Interviewer: The target is an MmcQ/YjbR family DNA-binding protein from Pseudonocardia: MAVIEDVRPLGAGLERSYQVYVRGRLKFRVKQIVYVAFSLDESVMGFAFPKEERAALVASEPHKFQMPSASDMRFNWVHADLAALDPTEARELVVDAWRMVVPKKLCRAYNLTHPNGPG

The starting binder is a nanobody, numbered sequentially: QVQLVETGGGLVQAGGSLRLSCAASGSLSSVDSMGWFRQAPGKEREFVATITWSGGNAYYADSVKGRFTISRDNGKNMVYLQMHSLKPEDTAIYYCAARRRGDRYWSPPSAYWGQGTQVTVSS

A model of the two together, with the target as the first chain:
Amino acid sequence: MAVIEDVRPLGAGLERSYQVYVRGRLKFRVKQIVYVAFSLDESVMGFAFPKEERAALVASEPHKFQMPSASDMRFNWVHADLAALDPTEARELVVDAWRMVVPKKLCRAYNLTHPNGPG
Amino acid sequence: QVQLVETGGGLVQAGGSLRLSCAASGSLSSVDSMGWFRQAPGKEREFVATITWSGGNAYYADSVKGRFTISRDNGKNMVYLQMHSLKPEDTAIYYCAARRRGDRYWSPPSAYWGQGTQVTVSS
Repeated sequence: MAVIEDVRPLGAGLERSYQVYVRGRLKFRVKQIVYVAFSLDESVMGFAFPKEERAALVASEPHKFQMPSASDMRFNWVHADLAALDPTEARELVVDAWRMVVPKKLCRAYNLTHPNGPG
Repeated sequence: QVQLVETGGGLVQAGGSLRLSCAASGSLSSVDSMGWFRQAPGKEREFVATITWSGGNAYYADSVKGRFTISRDNGKNMVYLQMHSLKPEDTAIYYCAARRRGDRYWSPPSAYWGQGTQVTVSS
């Protein structure tokens, strides 16, 4: 069972990433791009995910993942219930979302120093 | 390396049926799931159906539930999509895909893709 504290350090620790609060909600950004955001009660993590594939993800694991709101369907975005994830899975999702918003050279550099993932 | 070849596409009238086949070859021990995706002209590729290779658990897009059935024959390394009650909206190129063990993504390098087969449903 994952909680926001399992992933919070990544929001500041990943290269070019920083944390902000917007109306009480924690977000992780690279430049102006939000790649992770949390609900106000911190139970739901929204994260960057390929929009062409998210329906397959949600269909196979509906207890973990949900489609975004109708207005967000045009973005590369999906929701997860943190309590339905284990902490390792939650960290992998955050790093994968970060990979979508940084140059490939940073992704390669990260992989070289983390061959077994974020832990 | 995994190679995927789709067959069975064609032209059919609305309300009709088609069965698509996907023949898989190569290093299949690395694959945990197979599936069908489709892309209509001017639209993004979309999920149709997936099936786990070991357990046979099938998952469907809402738009095809009750009309399409995915199945597999592990002895022949085949995956099928039986399509019934076809609609003009089902017109698309249908692609077979095989997802690598341990991945949750269907884009390369996480998955292998066939070249696709055209399905056209006339009204």

Designer: All structures and binding effects here are computed, and none has been checked by experiment.

Interviewer: What does valine in place of the binder's Met34 do?

Designer: Met34, in CDR1, has no lasting contact with the target. Predicted binding is essentially unchanged, so the starting design remains the baseline. Valine makes no steady contact either.

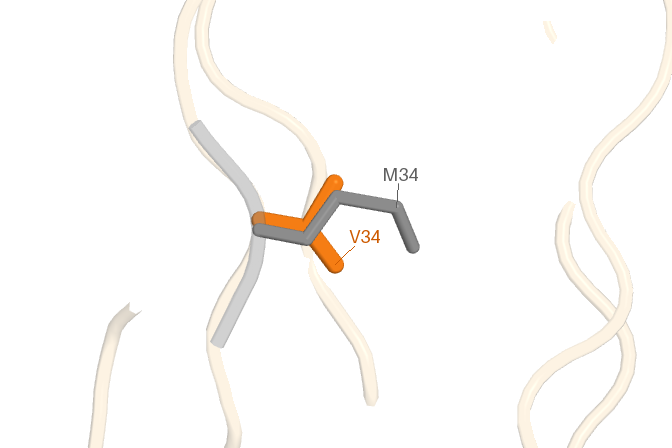
Valine (orange) in place of Met34 (gray), with target residues, otherwise blue, too distant to appear. Only one of the repeated predictions is pictured each time, with dashes for its possible hydrogen bonds; only those that persist from model to model count as bonds in the text.

Interviewer: And aspartate in place of Tyr105, in CDR3?

Designer: The tyrosine rests against the target's Phe49, Pro50 and Asp96, hydrogen bonding to Asp96. Predicted binding is greatly reduced, and no reliable pose emerges. A negative charge probably sits poorly beside Asp96.

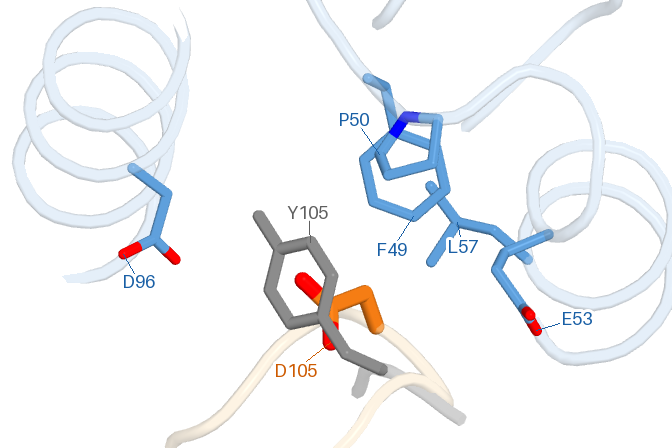
Aspartate in place of Tyr105, with target Phe49, Pro50 and Asp96.

Interviewer: What about phenylalanine in place of Trp106, with asparagine in place of Ser107?

Designer: Both original CDR3 residues hydrogen bond through their backbones to target Glu53. Trp106 also leans on it, and Ser107 adds another hydrogen bond. This variant has sharply reduced predicted binding and cannot be placed confidently. The hold on Glu53 may be disturbed by either swap.

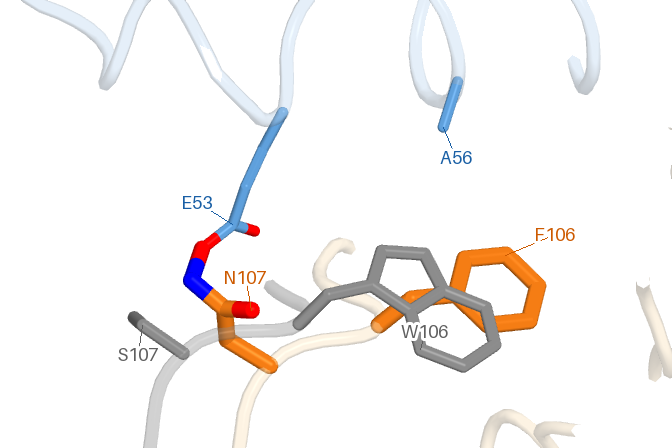
Phenylalanine and asparagine in place of Trp106 and Ser107, with target Glu53 and Ala56.

Interviewer: Lysine in place of Arg104, together with arginine in place of Tyr105?

Designer: Arg104 touches target Leu57 and Leu93 and forms salt bridges with Glu89 and Glu92, while Tyr105 meets Phe49, Pro50 and Asp96. Predicted binding is improved, making this the baseline. Lys104 pairs with target Glu61 and Glu89 and lies against Leu57, Phe65 and Leu93, though near the like-charged Lys64. Arg105 keeps tyrosine's neighbors, adds Met100, and hydrogen bonds to the backbones of Ala48 and Asp96. Long, positively tipped side chains plausibly suit this mix of nonpolar and acidic residues.

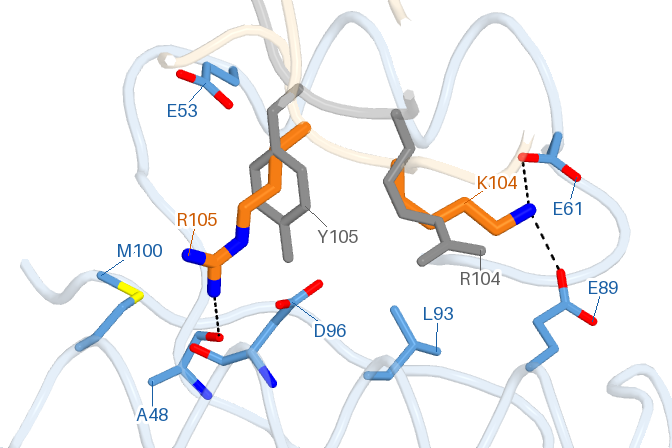
Lysine and arginine in place of Arg104 and Tyr105, with target Ala48, Glu61, Glu89 and Asp96.

Interviewer: From there, arginine in place of Lys104 and threonine in place of Arg105?

Designer: Lys104 bridges target Glu61 and Glu89, and Arg105 bonds to the target's backbone. Predicted binding is heavily reduced, with no dependable pose. Threonine may be too short, but its effect isn't isolated.

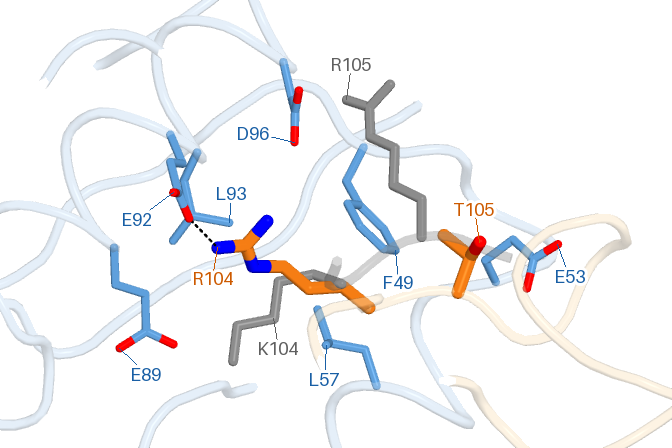
Arginine and threonine in place of Lys104 and Arg105, with target Phe49, Glu89 and Asp96.

Interviewer: And only tyrosine in place of Arg105?

Designer: Arginine reaches the backbones of target Ala48 and Asp96. With tyrosine, predicted binding is reduced. The ring recovers its earlier contacts, and binder Glu44 settles against target Lys51, but those backbone bonds disappear. Alongside Lys104, then, arginine is preferred, perhaps for its flexibility.

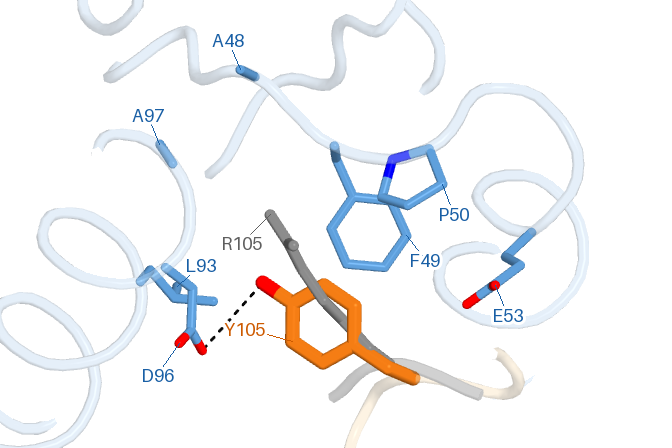
Tyrosine in place of Arg105, with target Ala48, Phe49, Pro50 and Asp96.

Interviewer: How does glutamine in place of Arg105 fare?

Designer: Besides its backbone bonds, arginine touches target Phe49, Pro50, Asp96 and Met100. Predicted binding is improved, and Gln105 joins the baseline. It retains only Phe49 and Pro50, so the contacts don't explain the gain. A slim, neutral side chain may simply be easier to accommodate.

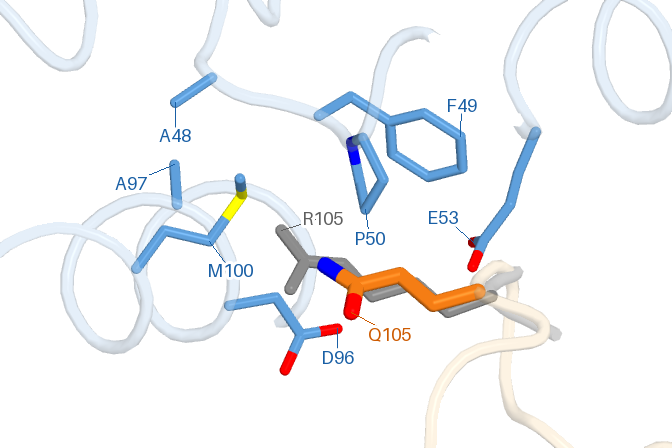
Glutamine in place of Arg105, with target Phe49, Pro50, Asp96 and Met100.

Interviewer: What about alanine in place of Gly102?

Designer: This CDR3 glycine just grazes target Glu92. The swap leaves predicted binding greatly reduced. Alanine brushes Glu92 and Asp96, and the binder shifts. Its framework residues Glu44 and Arg45 lose their salt bridges to target Lys51 and Glu53, and its Asp32 approaches the like-charged Glu61. New contacts with target Ser60 and Pro62 apparently don't compensate. The loop may need glycine's small size or backbone freedom.

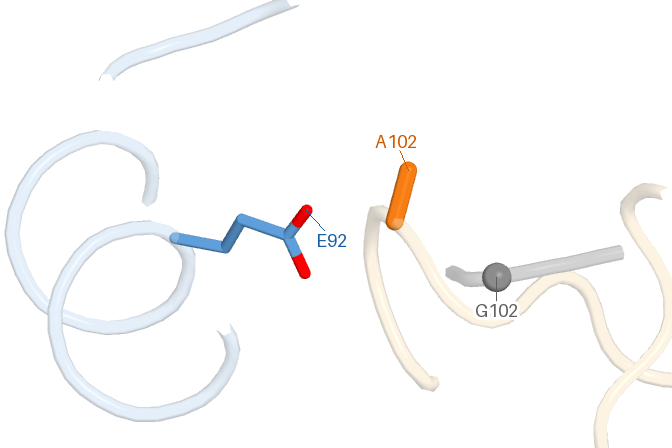
Alanine in place of Gly102, with target Glu92.

Interviewer: Phenylalanine in place of Trp106, by itself?

Designer: Trp106 lies against target Glu53 and bonds to it through the backbone. Predicted binding is severely reduced, and the pose becomes uncertain. Phenylalanine has the same backbone, so tryptophan's larger ring probably helps position the loop.

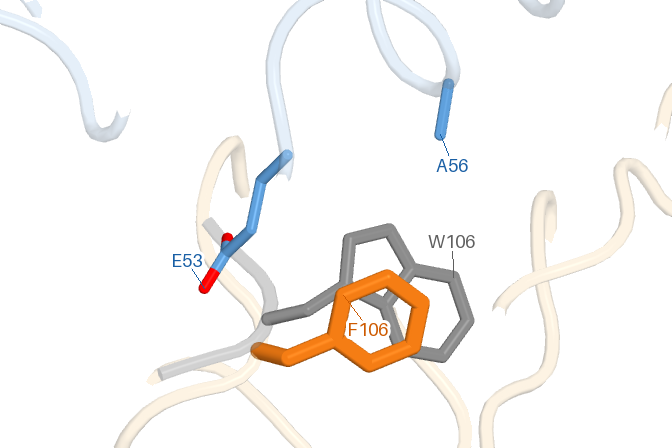
Phenylalanine in place of Trp106, with target Glu53 and Ala56.

Interviewer: Suppose that swap comes with arginine in place of Lys104?

Designer: Lys104 pairs with target Glu61 and Glu89, while Trp106 holds Glu53. Again predicted binding is greatly reduced, without a trustworthy pose. Losing tryptophan could account for this alone, and arginine offers no rescue.

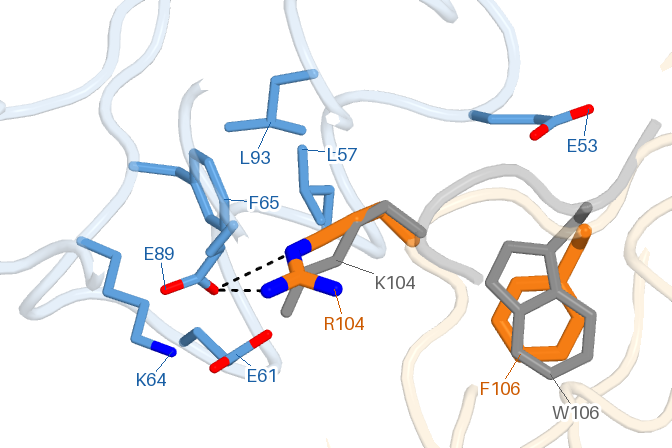
Arginine and phenylalanine in place of Lys104 and Trp106, with target Glu53, Glu61 and Glu89.

Interviewer: Arginine in place of Lys104, with leucine in place of Gln105?

Designer: The lysine links target Glu61 and Glu89, and the glutamine touches Phe49 and Pro50. Predicted binding is much reduced. Arginine pairs with Glu89 and Glu92 instead, and leucine adds a contact with Glu53. The framework salt bridges vanish, as does Trp106's packing against Glu53. Those losses may explain the result, though neither swap can be singled out.

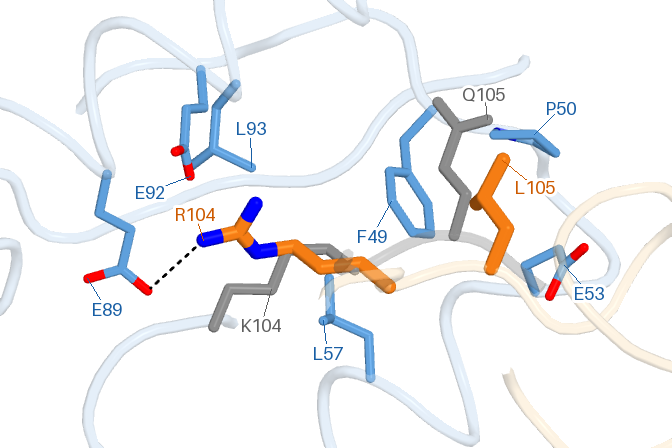
Arginine and leucine in place of Lys104 and Gln105, with target Phe49, Glu53, Glu89 and Glu92.

Interviewer: What happens with arginine in place of Ser107?

Designer: The serine's backbone hydrogen bonds to target Glu53. Predicted binding is reduced, even though arginine keeps that bond, touches Pro50 and forms a salt bridge with Glu52. The contacts offer no clear reason.

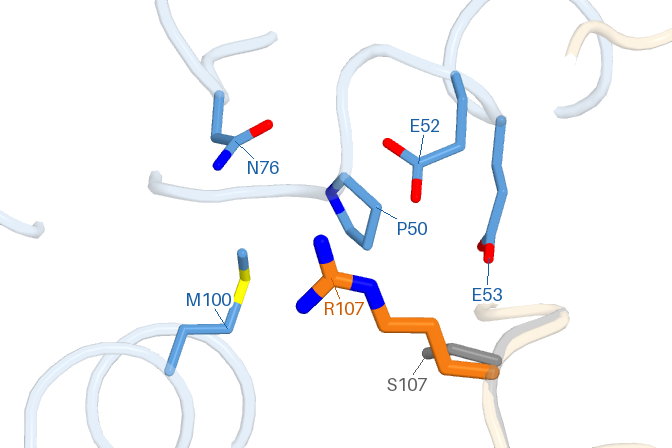
Arginine in place of Ser107, with target Pro50, Glu52 and Glu53.

Interviewer: And tyrosines in place of both Trp106 and Ser107?

Designer: Both residues grip target Glu53 through their backbones. Predicted binding is strongly reduced, and no convincing placement results. That fits a need for tryptophan, although bulk at 107 may contribute.

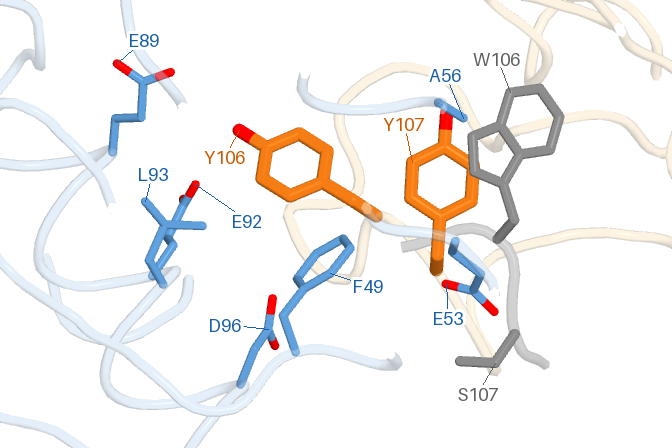
Tyrosines in place of Trp106 and Ser107, overlaid on the baseline pose with target Phe49, Glu53 and Ala56.

Interviewer: Leucine in place of Tyr59, plus lysine in place of Trp106?

Designer: Tyr59, in CDR2, rests on the target's helical Ala59 and Ser60, and Trp106 on Glu53. This variant's predicted binding is greatly reduced, its pose unresolved. Removing tryptophan may be enough, so leucine's effect remains unknown.

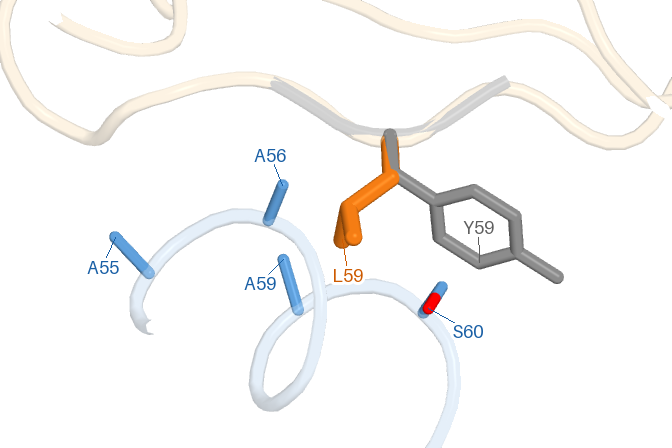
Leucine in place of Tyr59, overlaid on the baseline pose with target Ala59 and Ser60.

Interviewer: How about tyrosine in place of Gly102?

Designer: Glycine only skims target Glu92. Predicted binding is sharply reduced, with no reliable pose. Together with the alanine variant, this suggests the loop tolerates a side chain poorly here.

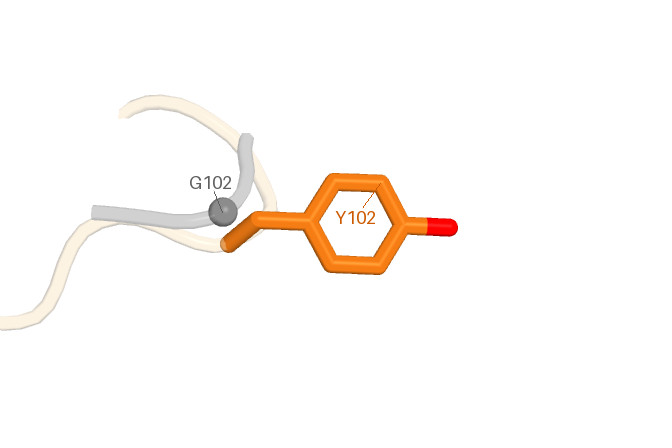
Tyrosine in place of Gly102, with no target residue near enough to draw.

Interviewer: Tryptophan in place of Gln105?

Designer: Glutamine sits against target Phe49 and Pro50. Predicted binding is reduced by a wide margin. Tryptophan keeps both contacts and adds Asp96 and Met100, so touching more of the target isn't sufficient. Its rigid bulk may fit awkwardly.

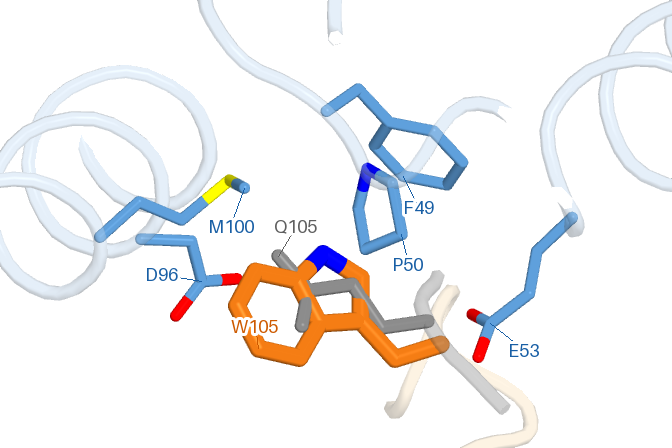
Tryptophan in place of Gln105, with target Phe49, Pro50, Asp96 and Met100.

Interviewer: What does glutamine in place of Asp103 do?

Designer: Asp103, in CDR3, makes no persistent target contact. Predicted binding is improved, and this becomes the baseline. Glutamine makes none either, so any explanation is indirect. Removing a negative charge might ease repulsion from this acidic site.

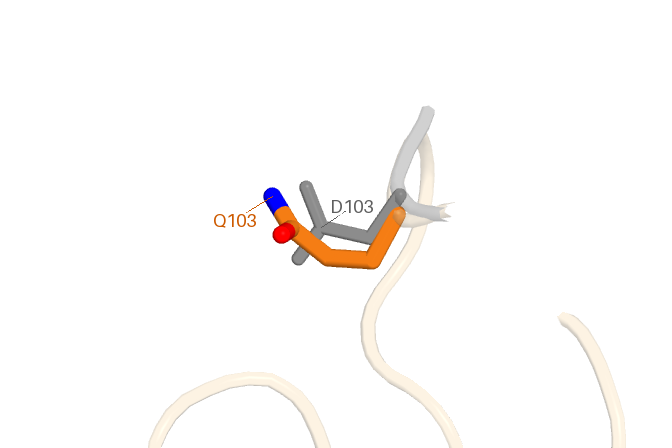
Glutamine in place of Asp103, with no target residue close enough to show.

Interviewer: And tyrosine in place of Gln105?

Designer: Glutamine still touches target Phe49 and Pro50. Predicted binding is greatly reduced. Tyrosine meets both and also Asp96, again suggesting that a large ring suits this spot less well.

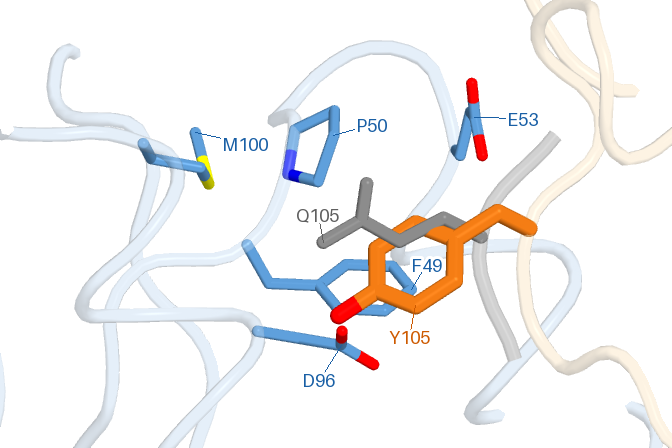
Tyrosine in place of Gln105, with target Phe49, Pro50 and Asp96.

Interviewer: Which design comes out best overall?

Designer: The one carrying Gln103, Lys104 and Gln105. Its interface is modeled confidently, and predicted binding is greatly improved over the start.

Its sequence is: QVQLVETGGGLVQAGGSLRLSCAASGSLSSVDSMGWFRQAPGKEREFVATITWSGGNAYYADSVKGRFTISRDNGKNMVYLQMHSLKPEDTAIYYCAARRRGQKQWSPPSAYWGQGTQVTVSS

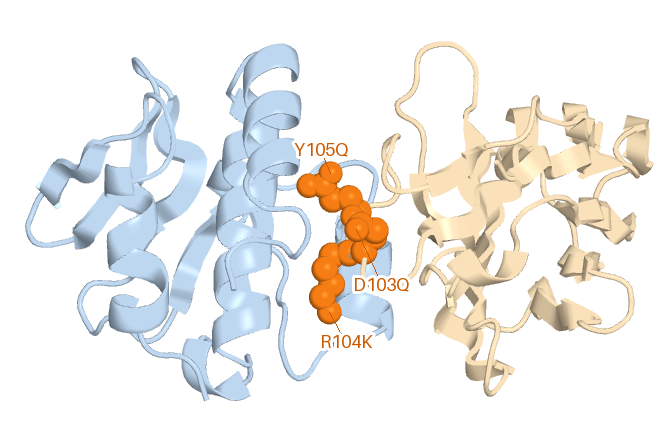
The final complex, with the target pale blue, the binder pale orange, and the Gln103, Lys104 and Gln105 side chains as orange spheres.

Interviewer: So what does this target want from a binder?

Designer: The predictions favor a CDR3 that complements an acidic surface with nonpolar patches. Lysine at 104 lies along target Leu57 and Leu93 and pairs with Glu61 and Glu89, although its benefit is never isolated. At 105, glutamine against Phe49 and Pro50 does best, followed by arginine. Trp106 and a small serine at 107 hold target Glu53. Glycine is preferred at 102, and neutral glutamine over aspartate at 103.

Outside that loop, the binder's Glu44 and Arg45 pair with target Lys51 and Glu53, while its aromatic Phe47 and Tyr59 cover the helix from Ala55 to Ser60, though none is varied alone. The predictions argue against replacing Trp106, adding a side chain at 102, enlarging 107, or putting aspartate or a large ring at 105.